# Shaping an antibody Fv against a BlaI/MecI/CopY family regulator

The target, a BlaI/MecI/CopY family transcriptional regulator from Actinomycetes: MFGLGERESAIMDVLWTAERPMKVREVLDSLEGRRLAYTTVMTILDNLHRKEWVQRAMGGLAYRYVPAFSREEAAARALRQVLQASGDPDGALLYFAESATDRESELLRAALGKKQRRS

The starting Fv: VH: EVKLVESGGGLVQPGGSLRLSCATSGFEFLFYYMAWVRQPPGKALEWLAFIRNELRKETTDYSASVKGRFTISRDNSQSILYLQMNTLRAEDSATYYCARGTQLGIRFSYWGQGTLVTVSA VL: QVLMTQTPLSLPVSLGDQASISCRSSQSSLSSIISRYREWYLQKPGQSPKLLIYKLSKRGSGVPDRFSGSGSGTDFTLKISRVEAEDLGVYYCFQSFGGPYTFGGGTKLEIK

Predicted structure:
């Protein structure tokens, strides 16, 4: 899951959904169906901060947390990690491109066309 | 209460410079992307510049109309957004708005009241 | 260079009418695929702009449900089901993904 544990991923989902800075209590209250202690949520948020997945700042008497990057950016980072860990990154890219769906091909052409025009 | 208050507008001669400020309060400024948007009298809104938050290393984007002449910057400790405007031209005459984006993008939910810049000889 | 063309430039209405404002992006490849990053702003006379619609169809805070946004590809539309006096002003579409970030030219909603 983007290289995160199950609890870390759940907390990131809360932050991405909220679209605002959140305190530990607010994150805890938003974790539906999970009975975590306040200190457990705080520890996970501190670990996410150390991993640079969230940013925090003092807002009043408590830290508030925001995602460092979007859900889409997290997915792109995970894809790059898979590619870099493969035995043949160039081959993996070629196979992906050859098997790309029509939608994937359309998006890739648009994005790459923009880069070529800048050069 | 989220507040954005622009200041520093005024009358300036062509080729001159101005520095606009946007004082902010009621939110954790350092988390938010920020922007400047202008509106010449009786004309459409024009986005000018965009600055990301601290985690994104405050990287910037500019419209072609101001790139090289204007500089967006921020002071996260004072919660102030700036626009340094150099080499001003008559077509830069407009009301200049400060706008707050999101933590990850440029959706402008809050705007200041604007500050008027007039460039004339 | 992305152009956002709004139609009509001026839309005279009677109170209670339905109104429809269109916006078309000139950059078909990015705009047609990334339709979620479309916004509408209202600027009432003498006021700063206010967010009405974001992510194509989501209403901003405090925005009445008579406002709706839709679209696909390069074309998107703002509809007002029953125009009220507080809805008068200039409407701007905006594209918020992938730069350049551009506003449309504006549509003035005014009483007949």
């Amino acid at each position: 899951m983007f290289g995160l544990g199950e609890r870390e991923s759940a907390i990131m989902d809360v932050l991405w959904t909220a679209e605002r800075p959140m305190k530990v209590r607010e994150v805890l209250d938003s974790l539906e169906g999970r009975r975590l202690a306040y200190t457990t949520v705080m520890t996970i948020l501190d670990n996410l901060h150390r991993k640079e997945w969230v940013q925090r700042a003092m807002g009043g008497l408590a830290y508030r947390y925001v995602p460092a990057f979007s859900r889409e950016e997290a997915a792109a980072r995970a894809l790059r990690q898979v590619l870099q860990a493969s035995g043949d990154p160039d081959g993996a890219l070629l196979y992906f491109a050859e098997s790309a769906t029509d939608r994937e091909s359309e998006l890739l052409r648009a994005a790459l066309g923009k880069k070529q025009r800048r050069s | 209460e989220v507040k954005l208050v622009e200041s520093g507008g005024g009358l300036v001669q062509p080729g001159g410079s101005l520095r606009l400020s946007c004082a902010t309060s009621g939110f954790e400024f350092l988390f938010y992307y920020m922007a400047w948007v202008r509106q010449p009298p009786g004309k459409a809104l024009e986005w000018l510049a965009f600055i990301r938050n601290e985690l994104r290393k405050e990287t910037t984007d500019y419209s072609a109309s101001v790139k090289g002449r204007f500089t967006i910057s921020r002071d996260n400790s004072q919660s102030i957004l700036y626009l340094q405007m150099n080499t001003l031209r008559a077509e830069d005459s407009a009301t200049y708005y400060c706008a707050r984006g999101t933590q990850l993008g440029i959706r402008f939910s809050y705007w200041g009241q604007g500050t008027l810049v007039t460039v004339s000889a | 260079q992305v152009l956002m063309t709004q139609t009509p430039l001026s839309l005279p209405v009677s109170l209670g009418d339905q109104a429809s404002i269109s916006c078309r992006s000139s950059q078909s490849s990015l705009s047609s695929i990334i339709s979620r990053y479309r916004e509408w702003y209202l600027q009432k006379p003498g006021q700063s702009p206010k967010l009405l619609i974001y992510k194509l169809s989501k209403r901003g805070s405090g925005v009445p449900d008579r406002f709706s946004g839709s679209g696909s590809g390069t074309d998107f539309t703002l509809k007002i089901s029953r125009v009220e006096a507080e809805d008068l002003g200039v409407y701007y579409c905006f594209q918020s993904f992938g730069g350049p970030y551009t506003f449309g030219g504006g549509t003035k909603l005014e009483i007949k």

The site spans strands, loops and helices. VH lies across the target's Pro21, Ala57 and Val66 and continues along the loop from Ala68 to Ser70, while VL meets the helical stretch around target Leu107 and Lys114. Salt bridges reach target Glu19, Arg64, Glu72 and Glu73.

Residues are numbered sequentially along each chain. Each round modifies the parent sequence, the best design so far. All structures and changes in binding are predictions, not measurements.

## CDR-L3 and the strand face

Round 1 makes VL G98R, which is predicted to improve binding. Gly98 forms a backbone hydrogen bond to target Lys114, whereas arginine rests against that lysine. The added surface may help, but it brings two positive charges together, so the contacts do not fully explain the gain. Arg98 enters the parent sequence.

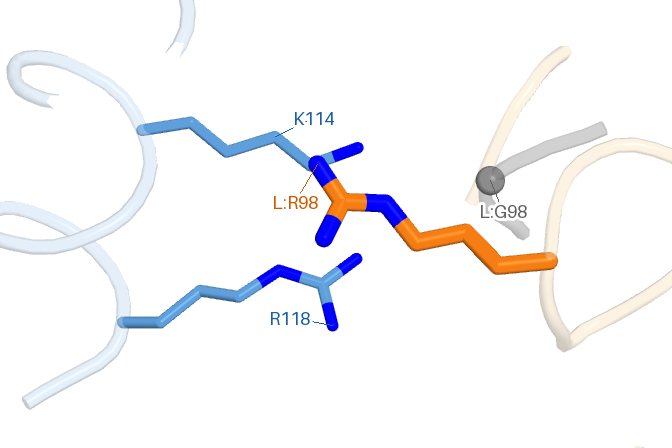
VL G98R near target Lys114 and Arg118, with the old residue gray, the new one orange and the target blue. Dashes in these pictures mark polar contacts in a single prediction; only those that persist from model to model count as bonds in the text.

Round 2 combines VH F31Y, Y32I and L55F with VL R36T, for a large predicted loss. In the parent sequence, VH Phe31 spreads over the strands and Pro21, Tyr32 also touches Pro21, Leu55 meets Ala68, and VL Arg36 pairs with Glu72. The variant cannot be placed reliably on the target, and no one substitution can be blamed.

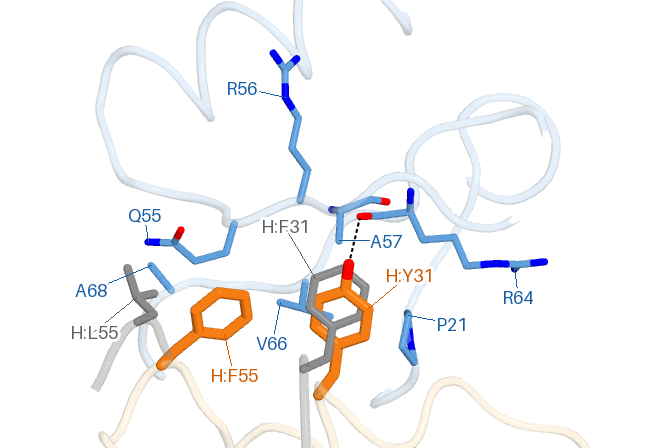
VH F31Y and L55F with target Pro21, Gln55, Ala57, Val66 and Ala68.

With VL R98Q in round 3, the modelled interaction gets weaker. Glutamine still lies against target Lys114 and removes the pairing of like charges, which ought to help. These contacts leave the preference for arginine unexplained.

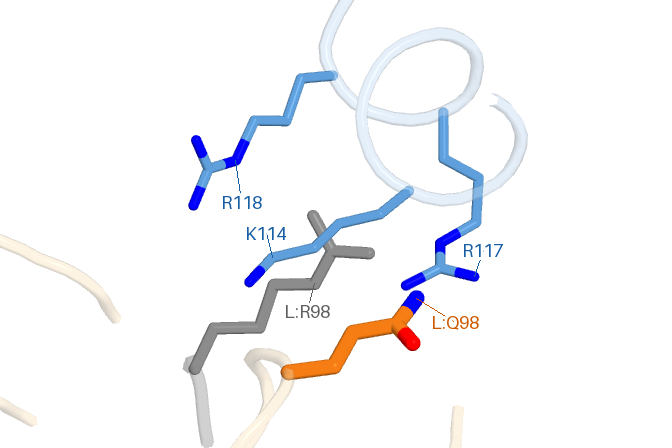
VL R98Q beside target Lys114, Arg117 and Arg118.

Round 4, VH E28D, leaves predicted binding about the same. Aspartate is one methylene shorter, yet keeps both the packing and the salt bridge with target Arg64. The parent sequence retains glutamate.

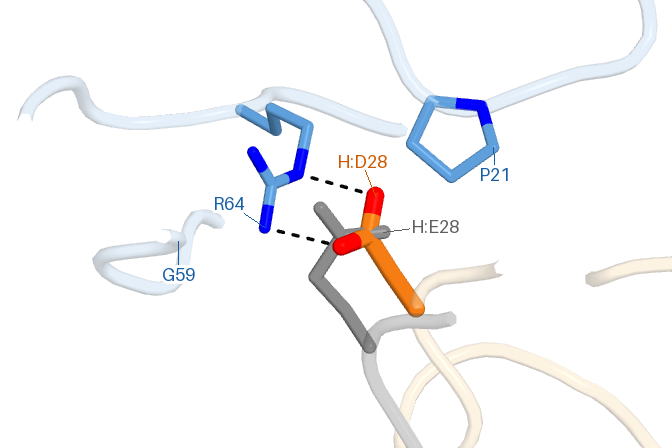
VH E28D with target Pro21, Gly59 and Arg64.

Round 5 introduces VH F31W, R56M and Q103M with VL R36Y, and the modelled interaction gets much weaker. The set removes the arginines paired with target Glu73 and Glu72 and alters two side chains on Val66. Lost charge pairing or crowding could be responsible, but there is no dependable bound structure to tell them apart.

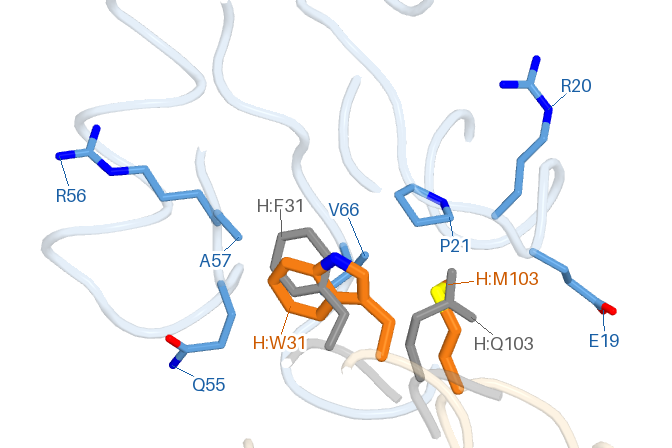
VH F31W and Q103M around target Glu19, Pro21, Ala57 and Val66.

In round 6, VH Y32D is predicted to impair binding. Tyrosine leans on target Pro21, while aspartate finds no lasting partner. Aromatic rings stack well on proline, so losing the ring is a plausible cause.

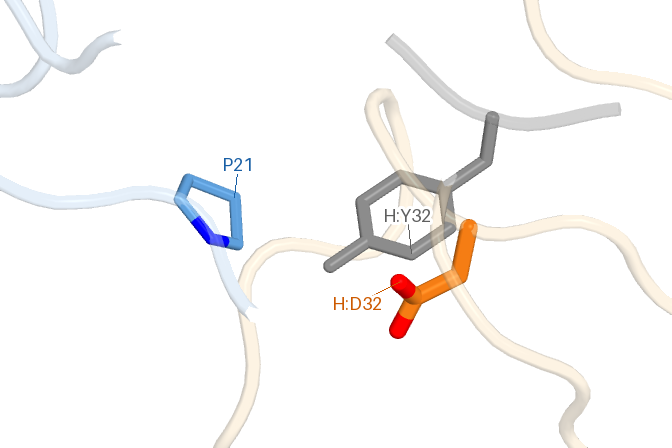
VH Y32D next to target Pro21.

## CDR-L1 and the helical surface

Round 7 tests VL S32M, with little change in predicted binding. Serine only grazes target Arg103, and methionine reaches far enough to lie against both Arg103 and Glu106. More contact does not always bring a gain, and serine stays.

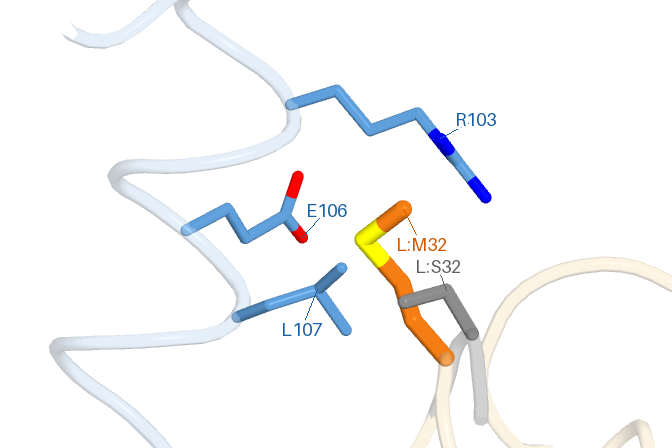
VL S32M with target Arg103, Glu106 and Leu107.

VL L30I, in round 8, is predicted to be roughly neutral. Either isomer covers target Ala110 and Ala111, small nonpolar residues that seem indifferent to where the side chain branches. VL Ile33 also acquires a backbone hydrogen bond to target Arg103, without evident benefit. Leucine is retained.

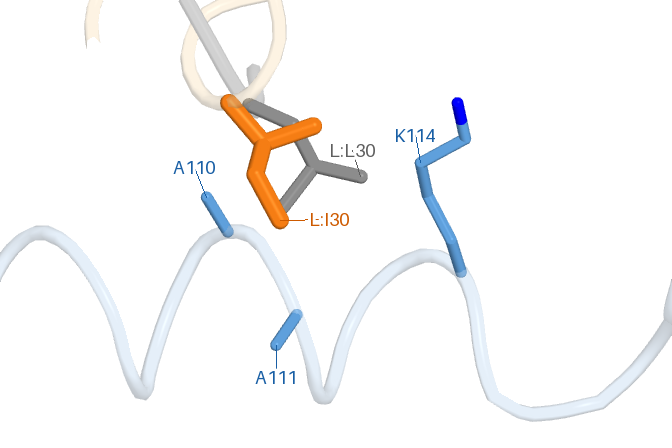
VL L30I beside target Ala110, Ala111 and Lys114.

## The patch around target Pro21 and Val66

Round 9 makes VH Q103I, and the modelled interaction gets stronger. Glutamine touches only target Val66, whereas isoleucine also meets Glu19, Arg20 and Pro21. A branched hydrocarbon probably suits the valine, the proline and the aliphatic stems of the charged residues. VH Phe31 loses contact with target Gln55, but the balance is favorable and Ile103 is carried forward.

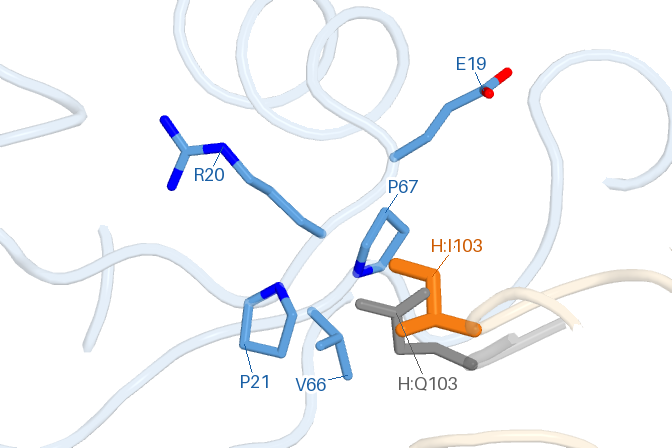
VH Q103I among target Glu19, Arg20, Pro21 and Val66.

Round 10 joins VH L55A and I103G to VL L30I and S32N, giving a predicted loss. VH Ala55 still touches target Gln55 and Ala68, VL Ile30 still touches Ala110, and VL position 32 has no stable partner before or after. Glycine, however, gives up all the packing of VH Ile103, and VH Tyr32 leaves Pro21. That emptied patch is the likeliest cause, though this round does not isolate it.

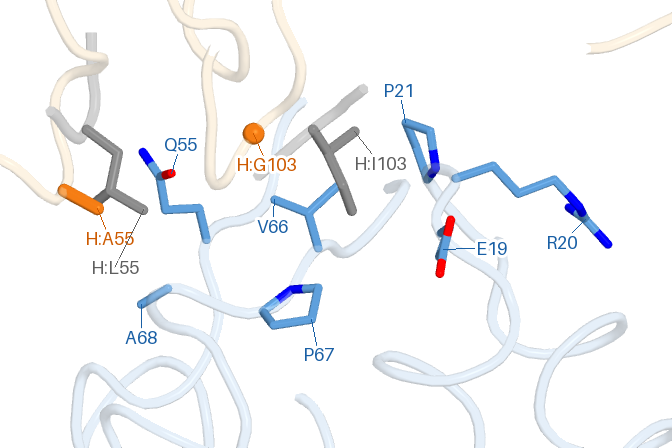
VH L55A and I103G with target Pro21, Gln55, Val66 and Ala68.

Round 11 repeats VH E28D in the current parent sequence, and predicted binding hardly moves. Both acids touch target Pro21 and pair with Arg64, suggesting that either length is adequate. Glutamate remains.

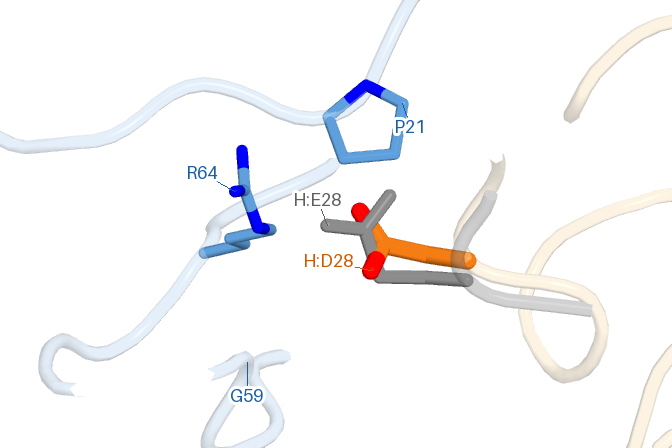
VH E28D near target Pro21, Gly59 and Arg64.

In round 12, VH F31P, L55I and L104W together with VL S29G are predicted to impair binding severely. VH Pro31 holds on to target Val66 but loses Pro21, Arg56 and Ala57, and neighboring VH Leu30 also leaves Ala57. VH Ile55 keeps leucine's partners, Trp104 adds target Pro67 and Ala68, and VL position 29 remains marginal. Proline both removes an aromatic ring and constrains the backbone, so disruption of CDR-H1 is a reasonable, if unproven, explanation.

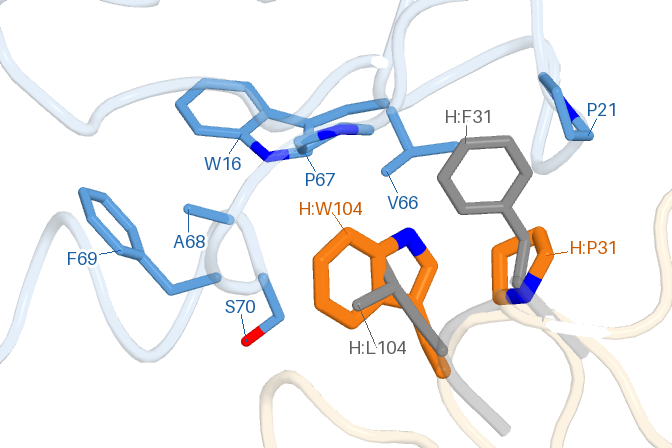
VH L104W and F31P with target Trp16, Pro21 and Val66 through Ser70.

VH Y32K, in round 13, brings a large predicted loss. The ring on target Pro21 is gone, and no trustworthy binding arrangement emerges. Since aspartate also does poorly here, the position appears to need tyrosine's packing surface more than a charge of either sign.

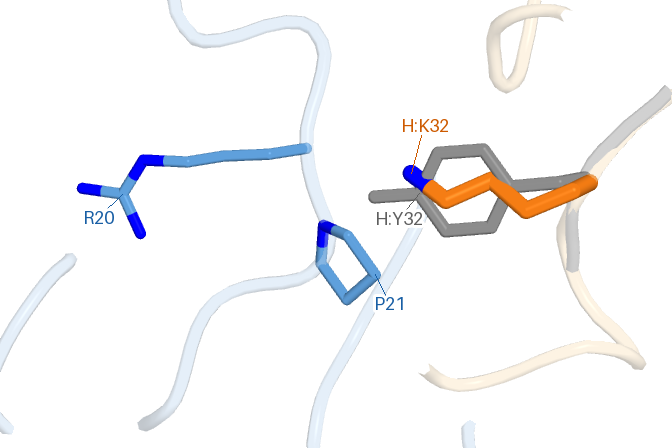
VH Y32K beside target Arg20 and Pro21.

## Helix, strands and the Phe69 loop

Round 14 tries VL L30F, and the modelled interaction stays about as strong. Phenylalanine extends the contact from target Ala110 to Leu107 and Ala111, while VL Ser32 meets Arg103 and VL Arg36 regains its salt bridge to Glu72. These additions bring no clear advantage, and the substitution is not kept.

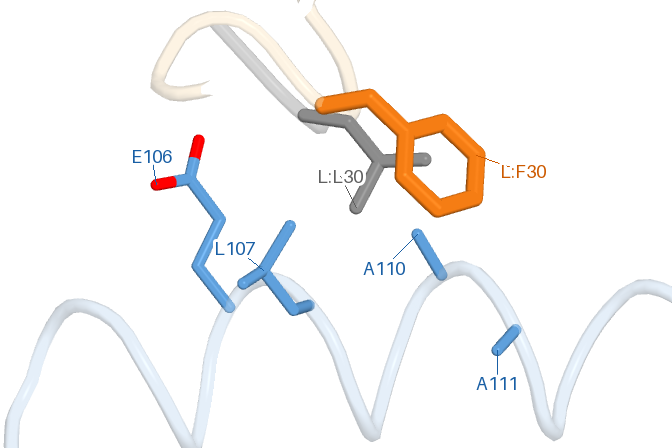
VL L30F with target Glu106, Leu107, Ala110 and Ala111.

Round 15 makes VH F31Y alone, which is predicted to impair binding. Tyrosine keeps target Pro21 and Val66 and forms a hydrogen bond to the Ala57 backbone. It no longer packs against Arg56 or Ala57, however, and VH Leu30 loses Ala57 too. The polar bond apparently does not repay the lost packing.

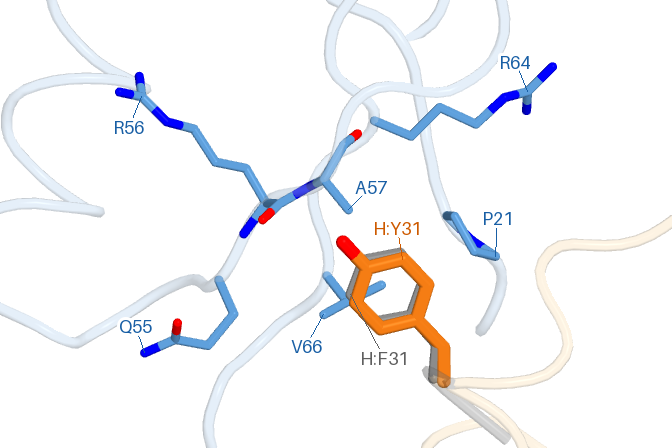
VH F31Y among target Pro21, Arg56, Ala57 and Val66.

Round 16 combines VH R56K, L104F and I106F with VL R36N, for a predicted gain. VH Lys56 preserves the salt bridge to target Glu73, and Phe104 widens leucine's contact with Phe69 and Ser70 to include Pro67 and Ala68. Neither VH position 106 nor VL position 36 engages the target consistently, before or after. The broader packing is the most visible explanation, but the credit belongs to the set, and all four substitutions are kept.

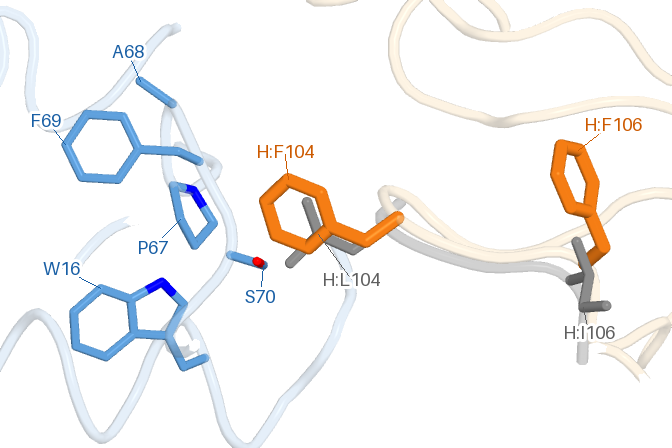
VH L104F and I106F near target Trp16 and Pro67 through Ser70.

## The interface as a whole

The best design carries VH R56K, Q103I, L104F and I106F with VL R36N and G98R. It is predicted to bind far better than the starting Fv, and its interface is modelled with confidence.

Its sequence: VH: EVKLVESGGGLVQPGGSLRLSCATSGFEFLFYYMAWVRQPPGKALEWLAFIRNELKKETTDYSASVKGRFTISRDNSQSILYLQMNTLRAEDSATYYCARGTIFGFRFSYWGQGTLVTVSA VL: QVLMTQTPLSLPVSLGDQASISCRSSQSSLSSIISNYREWYLQKPGQSPKLLIYKLSKRGSGVPDRFSGSGSGTDFTLKISRVEAEDLGVYYCFQSFRGPYTFGGGTKLEIK

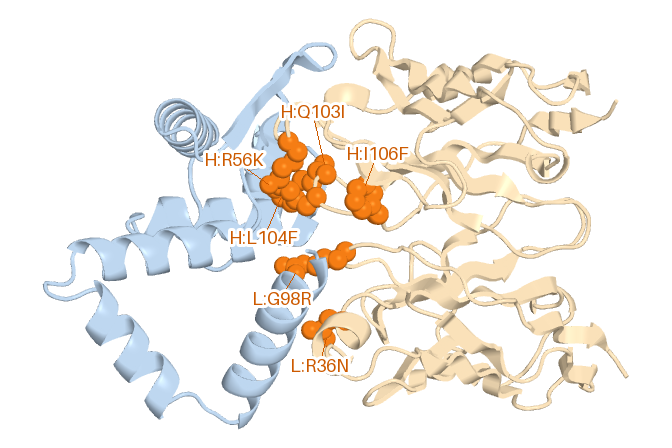
The final complex, with the target pale blue, the Fv pale orange and side chains that differ from the start as orange spheres.

The predictions favor a nonpolar VH surface over target Pro21 and Val66, with phenylalanine at 31, tyrosine at 32 and isoleucine at 103. Phenylalanine at VH 104 appears to suit the adjoining loop, although it is tested only in combination.

Around this core, the favored design matches charges. Either acid at VH 28 pairs with target Arg64, a basic residue at VH 56 with Glu73, and the unvaried VH Arg107 and VL Lys55 with Glu19. VL 98 prefers arginine to glycine or glutamine for reasons that remain unclear, while VL 30 accepts leucine, isoleucine or phenylalanine.

The predictions argue against a charge at VH 32 and even an added hydroxyl at VH 31. Less directly, they disfavor proline at VH 31 and glycine at VH 103.